Editing a nanobody against endoribonuclease YbeY

The surface covered by this nanobody is a patch of helices and loops on endoribonuclease YbeY from Sphingomonadaceae, where charged and hydrophobic side chains lie side by side. Every structure and effect described here comes from a computed prediction of the interface, not from measurement.

The target sequence is: MIDVAVTIDPCWEGEGDWQTSLTKAVEATLDASPFRFWLTLPATAEVAIQLTDDREVQLLNATWRGKDRPTNVLSFPQLEREEVMNGAPMPLVETLFGDIVLAWETCAREASEKSVSIRAHAIHLVVHGTLHLLGYDHQTEQDAEAMEGLEKQVMESLGFADPYTLEGAN

The starting nanobody (VHH) is: QVQLQESGGGLVQAGGSLRLSCVASGRIGEIYNSVWFRQAPGKERKFVAAIFDGEILYAESVKGRFTISRDNAKNTVHLQMNSLKPEDTAVYYCHSSFRGTREGYWGKGTQVTVSS

Modelled complex:
Amino acid sequence: MIDVAVTIDPCWEGEGDWQTSLTKAVEATLDASPFRFWLTLPATAEVAIQLTDDREVQLLNATWRGKDRPTNVLSFPQLEREEVMNGAPMPLVETLFGDIVLAWETCAREASEKSVSIRAHAIHLVVHGTLHLLGYDHQTEQDAEAMEGLEKQVMESLGFADPYTLEGAN
Amino acid sequence: QVQLQESGGGLVQAGGSLRLSCVASGRIGEIYNSVWFRQAPGKERKFVAAIFDGEILYAESVKGRFTISRDNAKNTVHLQMNSLKPEDTAVYYCHSSFRGTREGYWGKGTQVTVSS
Repeated sequence: MIDVAVTIDPCWEGEGDWQTSLTKAVEATLDASPFRFWLTLPATAEVAIQLTDDREVQLLNATWRGKDRPTNVLSFPQLEREEVMNGAPMPLVETLFGDIVLAWETCAREASEKSVSIRAHAIHLVVHGTLHLLGYDHQTEQDAEAMEGLEKQVMESLGFADPYTLEGAN
Repeated sequence: QVQLQESGGGLVQAGGSLRLSCVASGRIGEIYNSVWFRQAPGKERKFVAAIFDGEILYAESVKGRFTISRDNAKNTVHLQMNSLKPEDTAVYYCHSSFRGTREGYWGKGTQVTVSS
């Protein structure tokens, strides 16, 4: 069972229901991974999502990554990949996968540049961030290909175009 | 109704081998994602191995000794366990999911006992 806690700053509120859309995005990401067994465990896994702005993300990026500038998304895993693989240690024990934080201004600019909706872009970034919480990375070409392959699969299952090829947009 | 049944467990001497099978029945479609877990008495359930679309993963404690494979024609996942150690003693569970559905299913488990 997955519990997705979404905190929404005012700049995001004009774009419809985020709680439902981002919950579905996290669930679909797990569903497409070897970790889908979490969806059927009696225990709860948590993902915290913060839809905020460049200023907040810049502060977090400086504090935790040593980079004093905004970025589109930050992910803060609480578990090593092996811990995610082990599943919940006990029934009813809540497990925190971590936090995903999105920056409005950067995300809005990128969505415009890619000719996609802010909603499609944000959902893709949450899928990407969820994979990081599950221990995926893109440090090698092989790892990047595996991660991007899952992202494409998840986005298609949610009814969105492939985020790495802008079909029909151009 | 989908059901998973593990088999191939038993008593074996240290250094021996066993081959576990997880057979799915009542299924339409092919196995998409399968994971083996084990649970020793009084311990937490632990990941052993996974096979999914394009990728195989192993727990560090079994890497090089265990091999996961699947036979989609028979809706079966196998776990070949070589060079068994007393610490491999556990109930082994499979979890499988199938293409075309988001549901996953758990088997009831099979006992593996490795004597020293």

Residues are numbered sequentially along each chain, not by an antibody scheme. The starting nanobody, which has no reliable placement on the target, is the first working design, and each candidate is made from and compared with the working design of the moment.

What happens to binding if we go with V35R in the binder's CDR1 and A50T in its CDR2? It is predicted to stay roughly unchanged. The edits add a long, charged side chain and a small polar one, but the binder's position is uncertain both before and after, so there are no contacts to interpret. Neither edit is kept.

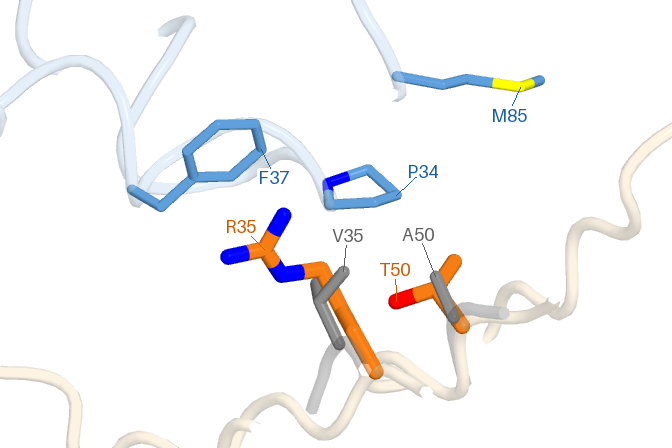
V35R and A50T are shown with target P34, F37 and M85, with old side chains in gray, new ones in orange and target residues in blue. Dashes in these pictures mark polar contacts in a single prediction; the description keeps to bonds found in a majority of the models.

How does G104P in CDR3 change binding to the target? It erodes predicted binding. Neither version settles into a dependable pose, so contacts cannot explain the loss, though proline may restrict a backbone that glycine leaves flexible. G104 stays.

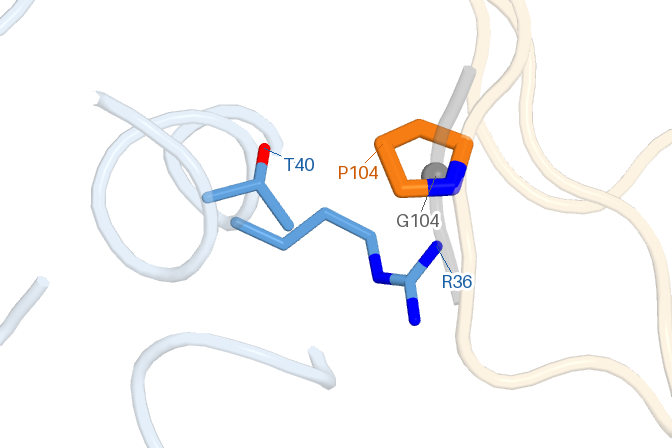
G104P is shown with target R36 and T40.

What happens to binding in the candidate with Y32L in CDR1 and T101S in CDR3? It is predicted to go up. A well-defined complex now appears, with binder L32 resting against target R36 and the backbone of binder S101 hydrogen bonding to the same arginine. The smaller side chains may let both loops close around R36, though their separate contributions are unknown. Both edits enter the working design.

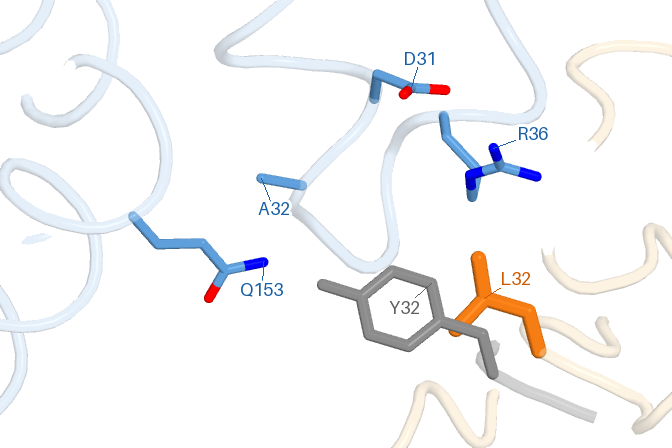
Y32L is shown with target D31, A32, R36 and Q153.

Does A59H in CDR2 reduce the binder's affinity for the target? Yes, predicted affinity falls sharply. Binder A59 only grazes target E82, and with histidine the binder can no longer be placed reliably. A ring may be too bulky for this edge of the interface, so alanine stays.

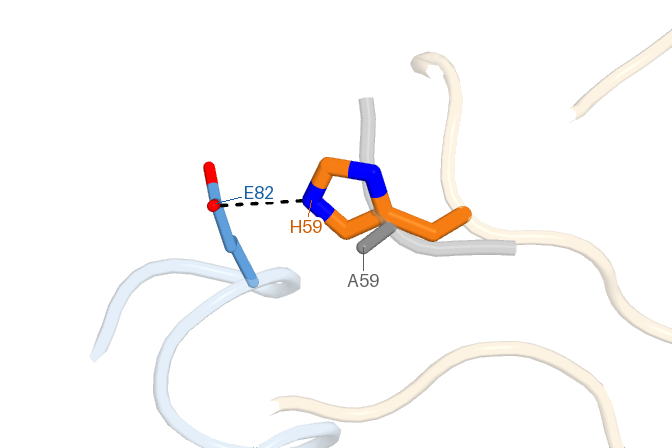
A59H is shown with target E82.

Does A50Y in CDR2 reduce how well the binder holds onto the target? Yes, the modelled hold is greatly reduced. Binder A50 lies just within reach of target M85, whereas the tyrosine candidate has no settled position. There is probably too little room for a large aromatic group, and the edit is dropped.

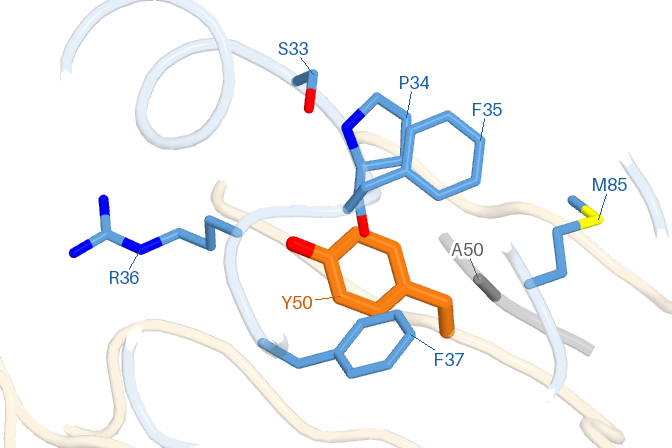
A50Y is shown with the target stretch from S33 to F37 and with target M85.

Which direction does affinity move with F52V in CDR2? Steeply downward, in the prediction. The ring of binder F52 lies against target A32, S33, P34 and R36, and with valine the pose becomes uncertain. A short, branched side chain probably cannot span this turn of the target as a flat ring does. The working design keeps F52.

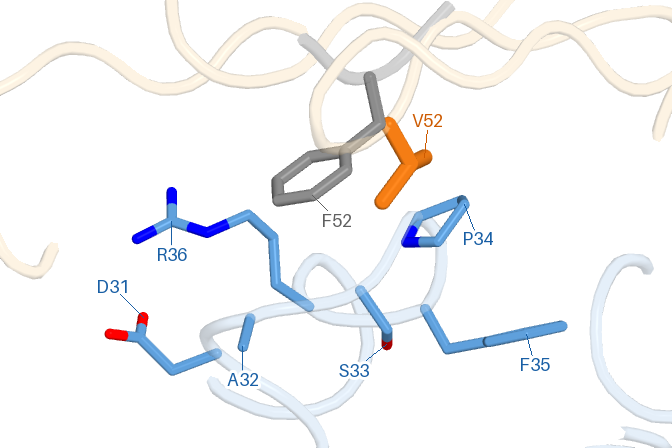
F52V is laid onto the earlier design's pose, beside target residues D31 to R36.

What happens to binding if we go with E55R and L57F, both in CDR2? Predicted binding gets much weaker. Binder E55 touches target P34, forms a salt bridge with target R81 and hydrogen bonds to target Y136, while binder L57 nestles against target P34 and M85. The candidate loses that defined arrangement. Arginine could repel R81 and phenylalanine could crowd its neighbors, but the pair does not separate these possibilities. Both edits are discarded.

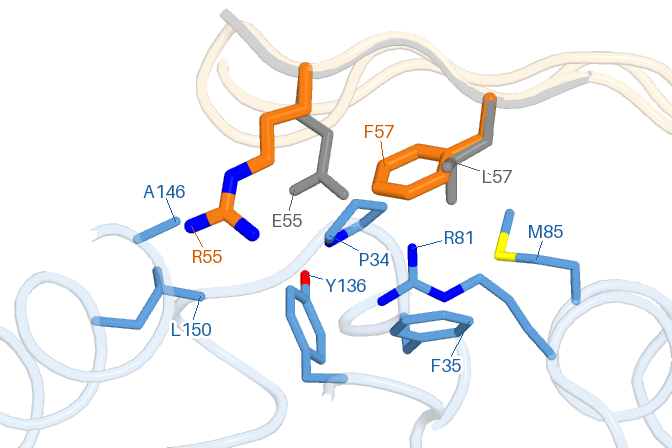
E55R and L57F are laid onto the earlier design's pose, with target residues including P34, R81, M85 and Y136.

How does A50P in CDR2 change binding? It severely erodes computed binding. Alanine's light touch on target M85 gives way to an uncertain pose. Proline is compact, so the likelier problem here is its constrained backbone and missing amide hydrogen. A50 stays.

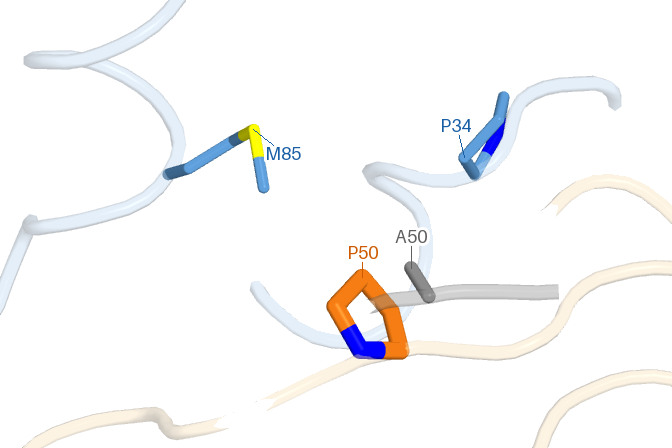
A50P is shown with target P34 and M85.

What happens to binding in the candidate with R102K and E103D in CDR3? It is expected to go down. Binder R102 forms salt bridges with target E27 and D31 and also leans on D31, while binder E103 just brushes target T40. Both edits preserve charge, yet the candidate has no trustworthy placement, which suggests that reach or shape matters at one or both positions. Neither is kept.

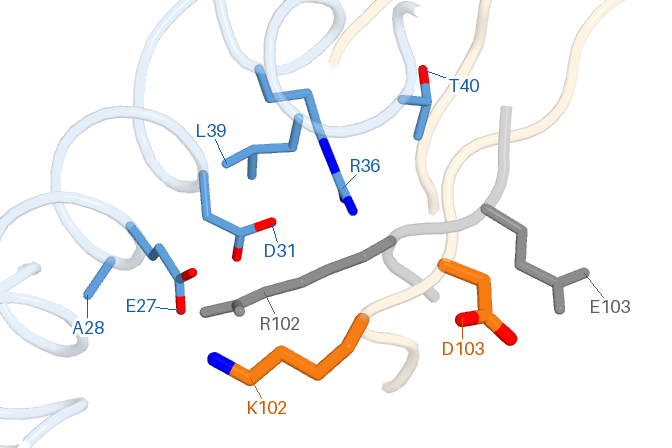
R102K and E103D are shown with target residues including E27, D31, R36 and T40.

Does F52H in CDR2 reduce the binder's affinity? No, it raises predicted affinity by a large margin. Histidine retains the ring's packing against target A32, S33, P34 and R36 and adds hydrogen bonds to the backbone of target D31, A32 and S33. A polar ring probably suits this turn because it both covers the surface and satisfies exposed backbone groups. Elsewhere, binder V35 gains contact with target F37, and binder R102 stops packing against target D31. H52 joins the working design.

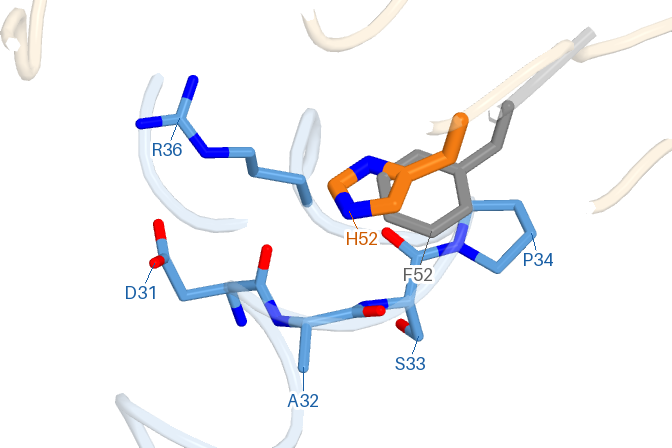
F52H is shown with target D31, A32, S33, P34 and R36.

Do E30S in CDR1 and D53G in CDR2 loosen the binder's hold? Yes, the predicted hold is much looser. Neither position touches the target consistently, before or after. Elsewhere, binder F37 and R45 gain contact with target P89, and target F37 gains binder F47 as a partner but loses binder H95. These shifts do not clearly explain the drop, although glycine might make CDR2 too flexible. The pair is not kept.

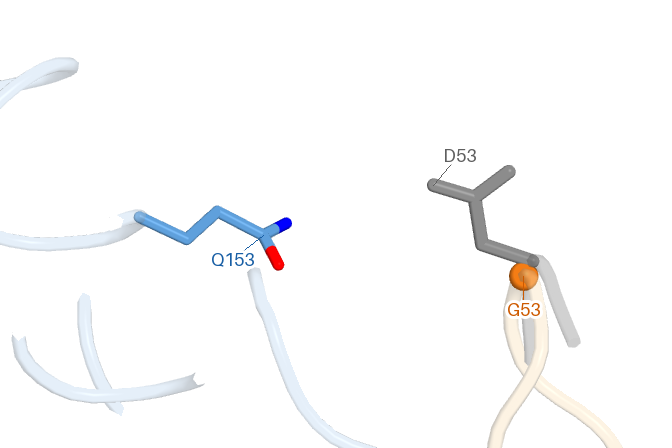
D53G is shown with target Q153.

Which direction does affinity move with S101A in CDR3? Downward, as modelled. The hydrogen bond to target R36 comes from the binder's backbone and survives the edit, so the contacts do not account for the loss. Serine's small polar side chain may help shape the loop, and it stays.

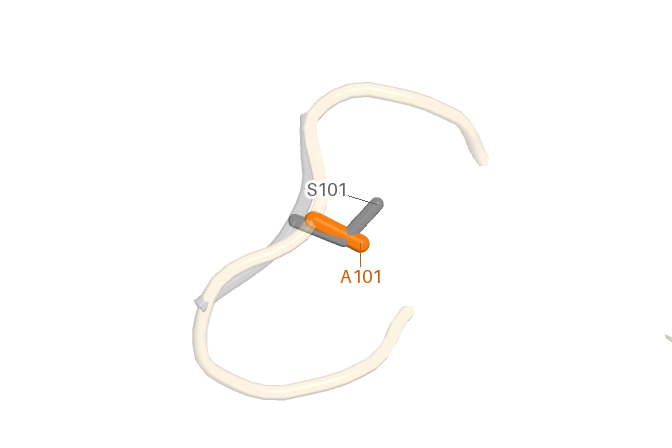
S101A is shown with no target residue close enough to be drawn.

What happens to binding if we go with H95Y and E103S in CDR3? It is predicted to get far weaker. Binder H95 sits against target F37 and hydrogen bonds to target T40, which binder E103 only skims. After the edits, the pose is unresolved. The closer involvement of H95 makes its replacement the likelier cause, but neither edit is tested alone. Both are dropped.

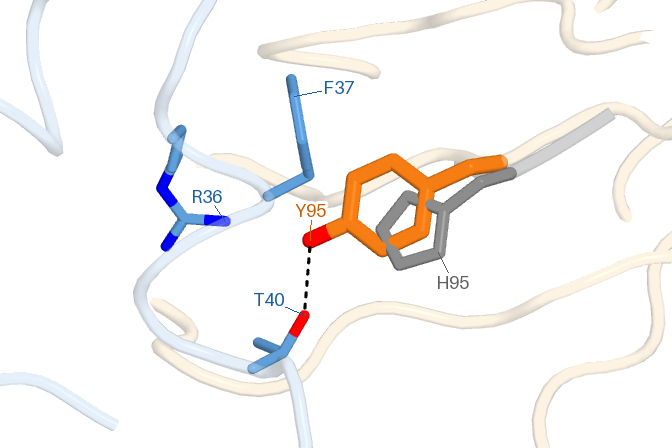
H95Y is shown with target R36, F37 and T40.

How does A59G in CDR2 change binding? It leaves predicted binding about as it is. In the present working design, binder A59 makes no lasting contact with the target, and neither does glycine. Taken with A59H, this suggests that the position tolerates small residues better than bulky ones. A59 is retained.

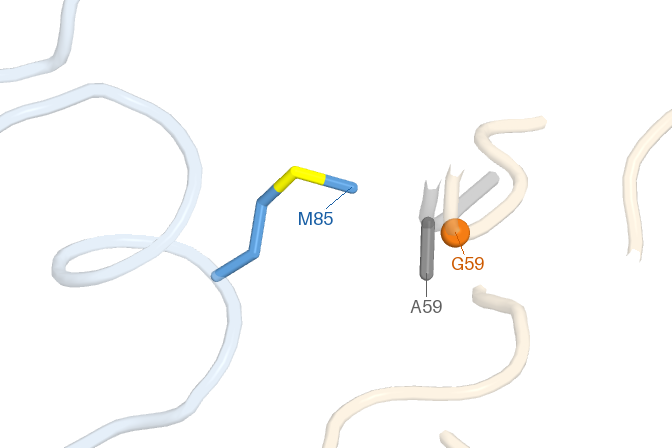
A59G is shown with target M85.

What happens to binding in the candidate with S97A and F98W in CDR3? It is expected to fall a long way. Binder S97 hydrogen bonds to target R36, whereas alanine merely rests against it. Binder residue 98 has only a glancing contact with R36 with either ring, and binder L32 loses its packing on that arginine. A weakened grip around R36 is a plausible cause, though either edit could contribute. Neither is carried forward.

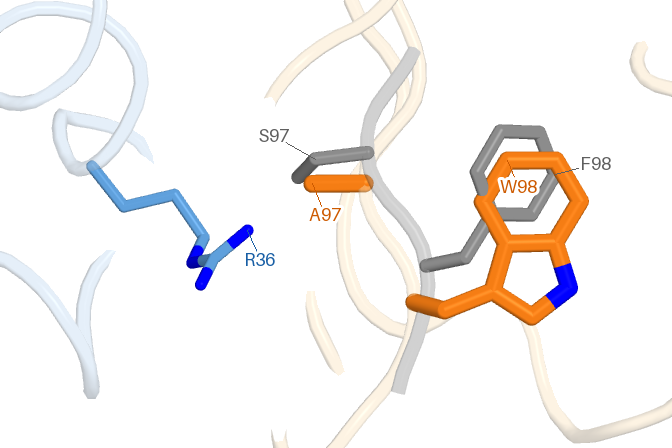
S97A and F98W are shown with target R36.

Do L57E in CDR2 and H95M in CDR3 reduce the binder's affinity? Yes, they greatly reduce computed affinity. Binder L57 lies among target P34, F35 and M85, and binder H95 engages target F37 and T40, but the candidate cannot be positioned with any certainty. Glutamate would bring a charge onto a hydrophobic patch, and methionine is a poor substitute in the hydrogen bond to T40. Either could be responsible, and both are set aside.

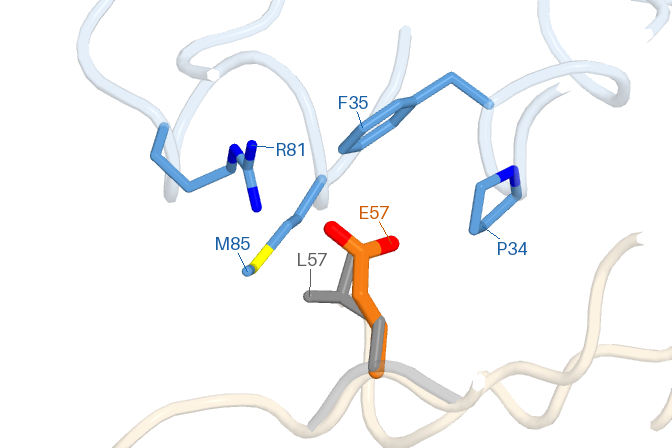
L57E is laid onto the earlier design's pose, beside target P34, F35, R81 and M85.

Does G54E in CDR2 reduce how well the binder holds on? No, the predicted hold is essentially unaffected. Neither glycine nor glutamate keeps up a contact with the target, so the new charge probably faces solvent. The working design keeps G54.

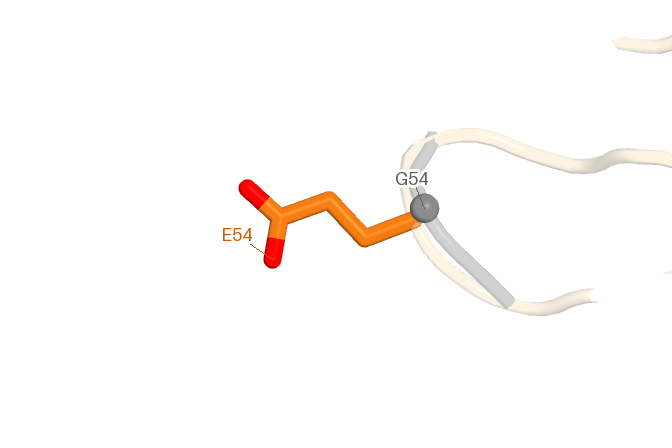
G54E is shown with no target residue near enough to appear.

Which direction does affinity move with E30S and N33E in CDR1? Upward, in the prediction. Binder residue 30 has no persistent target contact in either form. Binder N33 hydrogen bonds to the backbone of target P34 and lies against target R36; E33 packs against both and hydrogen bonds to the backbone of target F37 instead. Glutamate's longer reach, and its negative charge beside an arginine, may suit this spot.

The framework contacts shift too, as binder F37 and R45 meet target P89 and binder E44 meets target M90. Binder F37 leaves target F37, binder F47 stops packing against target N86, and binder H52 loses its hydrogen bond to the backbone of target A32. The contacts point toward N33E, and E30S also appears in the much weaker candidate with D53G, but neither edit is isolated. Both are kept.

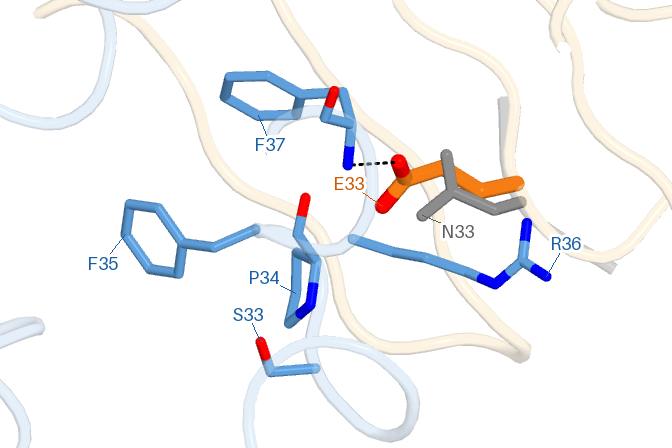
N33E is shown with target S33, P34, F35, R36 and F37.

The best design overall carries E30S, Y32L, N33E, F52H and T101S. It has a confidently modelled interface and is predicted to bind far better than the starting nanobody.

Its sequence is: QVQLQESGGGLVQAGGSLRLSCVASGRIGSILESVWFRQAPGKERKFVAAIHDGEILYAESVKGRFTISRDNAKNTVHLQMNSLKPEDTAVYYCHSSFRGSREGYWGKGTQVTVSS

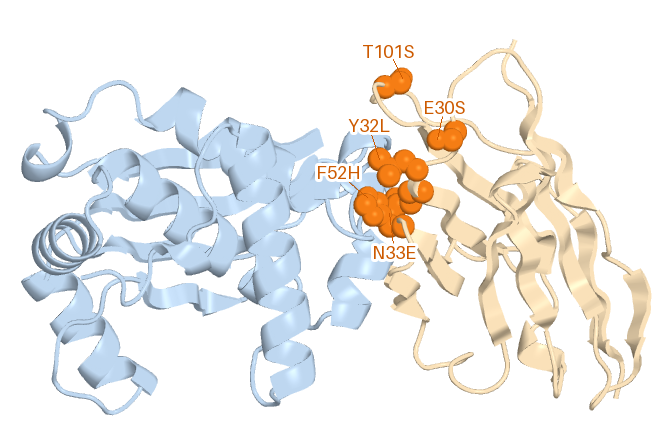
The whole final complex is shown with the target in pale blue, the binder in pale orange and the side chains that differ from the start as orange spheres.

Against this target, the predictions favor a binder that surrounds target R36 and hydrogen bonds to the backbone nearby. On the binder, that means leucine at 32 and glutamate at 33 against the arginine, a serine at 97 to hydrogen bond with it, and serine over alanine at 101. The clearest single preference is for a polar ring at binder position 52, where histidine does far better than phenylalanine, and phenylalanine far better than valine.

Around that center, the favored designs keep acidic binder E55 by target Y136, hydrophobic binder L57 on target P34, F35 and M85, and binder R102 paired with target E27. They also keep binder H95, which ends up alongside binder W106 on target L41. Support for the choices at 55, 57, 95 and 102 comes from paired edits and is less certain. Binder V35 and F47 cover target F37, while the framework extends the interface to target E82, N86, P89 and M90.

The predictions disfavor bulky rings at binder positions 50 and 59 and proline at 50 or 104. They also go against combinations that reverse the charge at 55, put a charge at 57, remove the hydroxyl at 97 or introduce glycine at 53. What they favor is compact side chains where space appears tight, and polar groups that can reach the target's exposed backbone without giving up packing.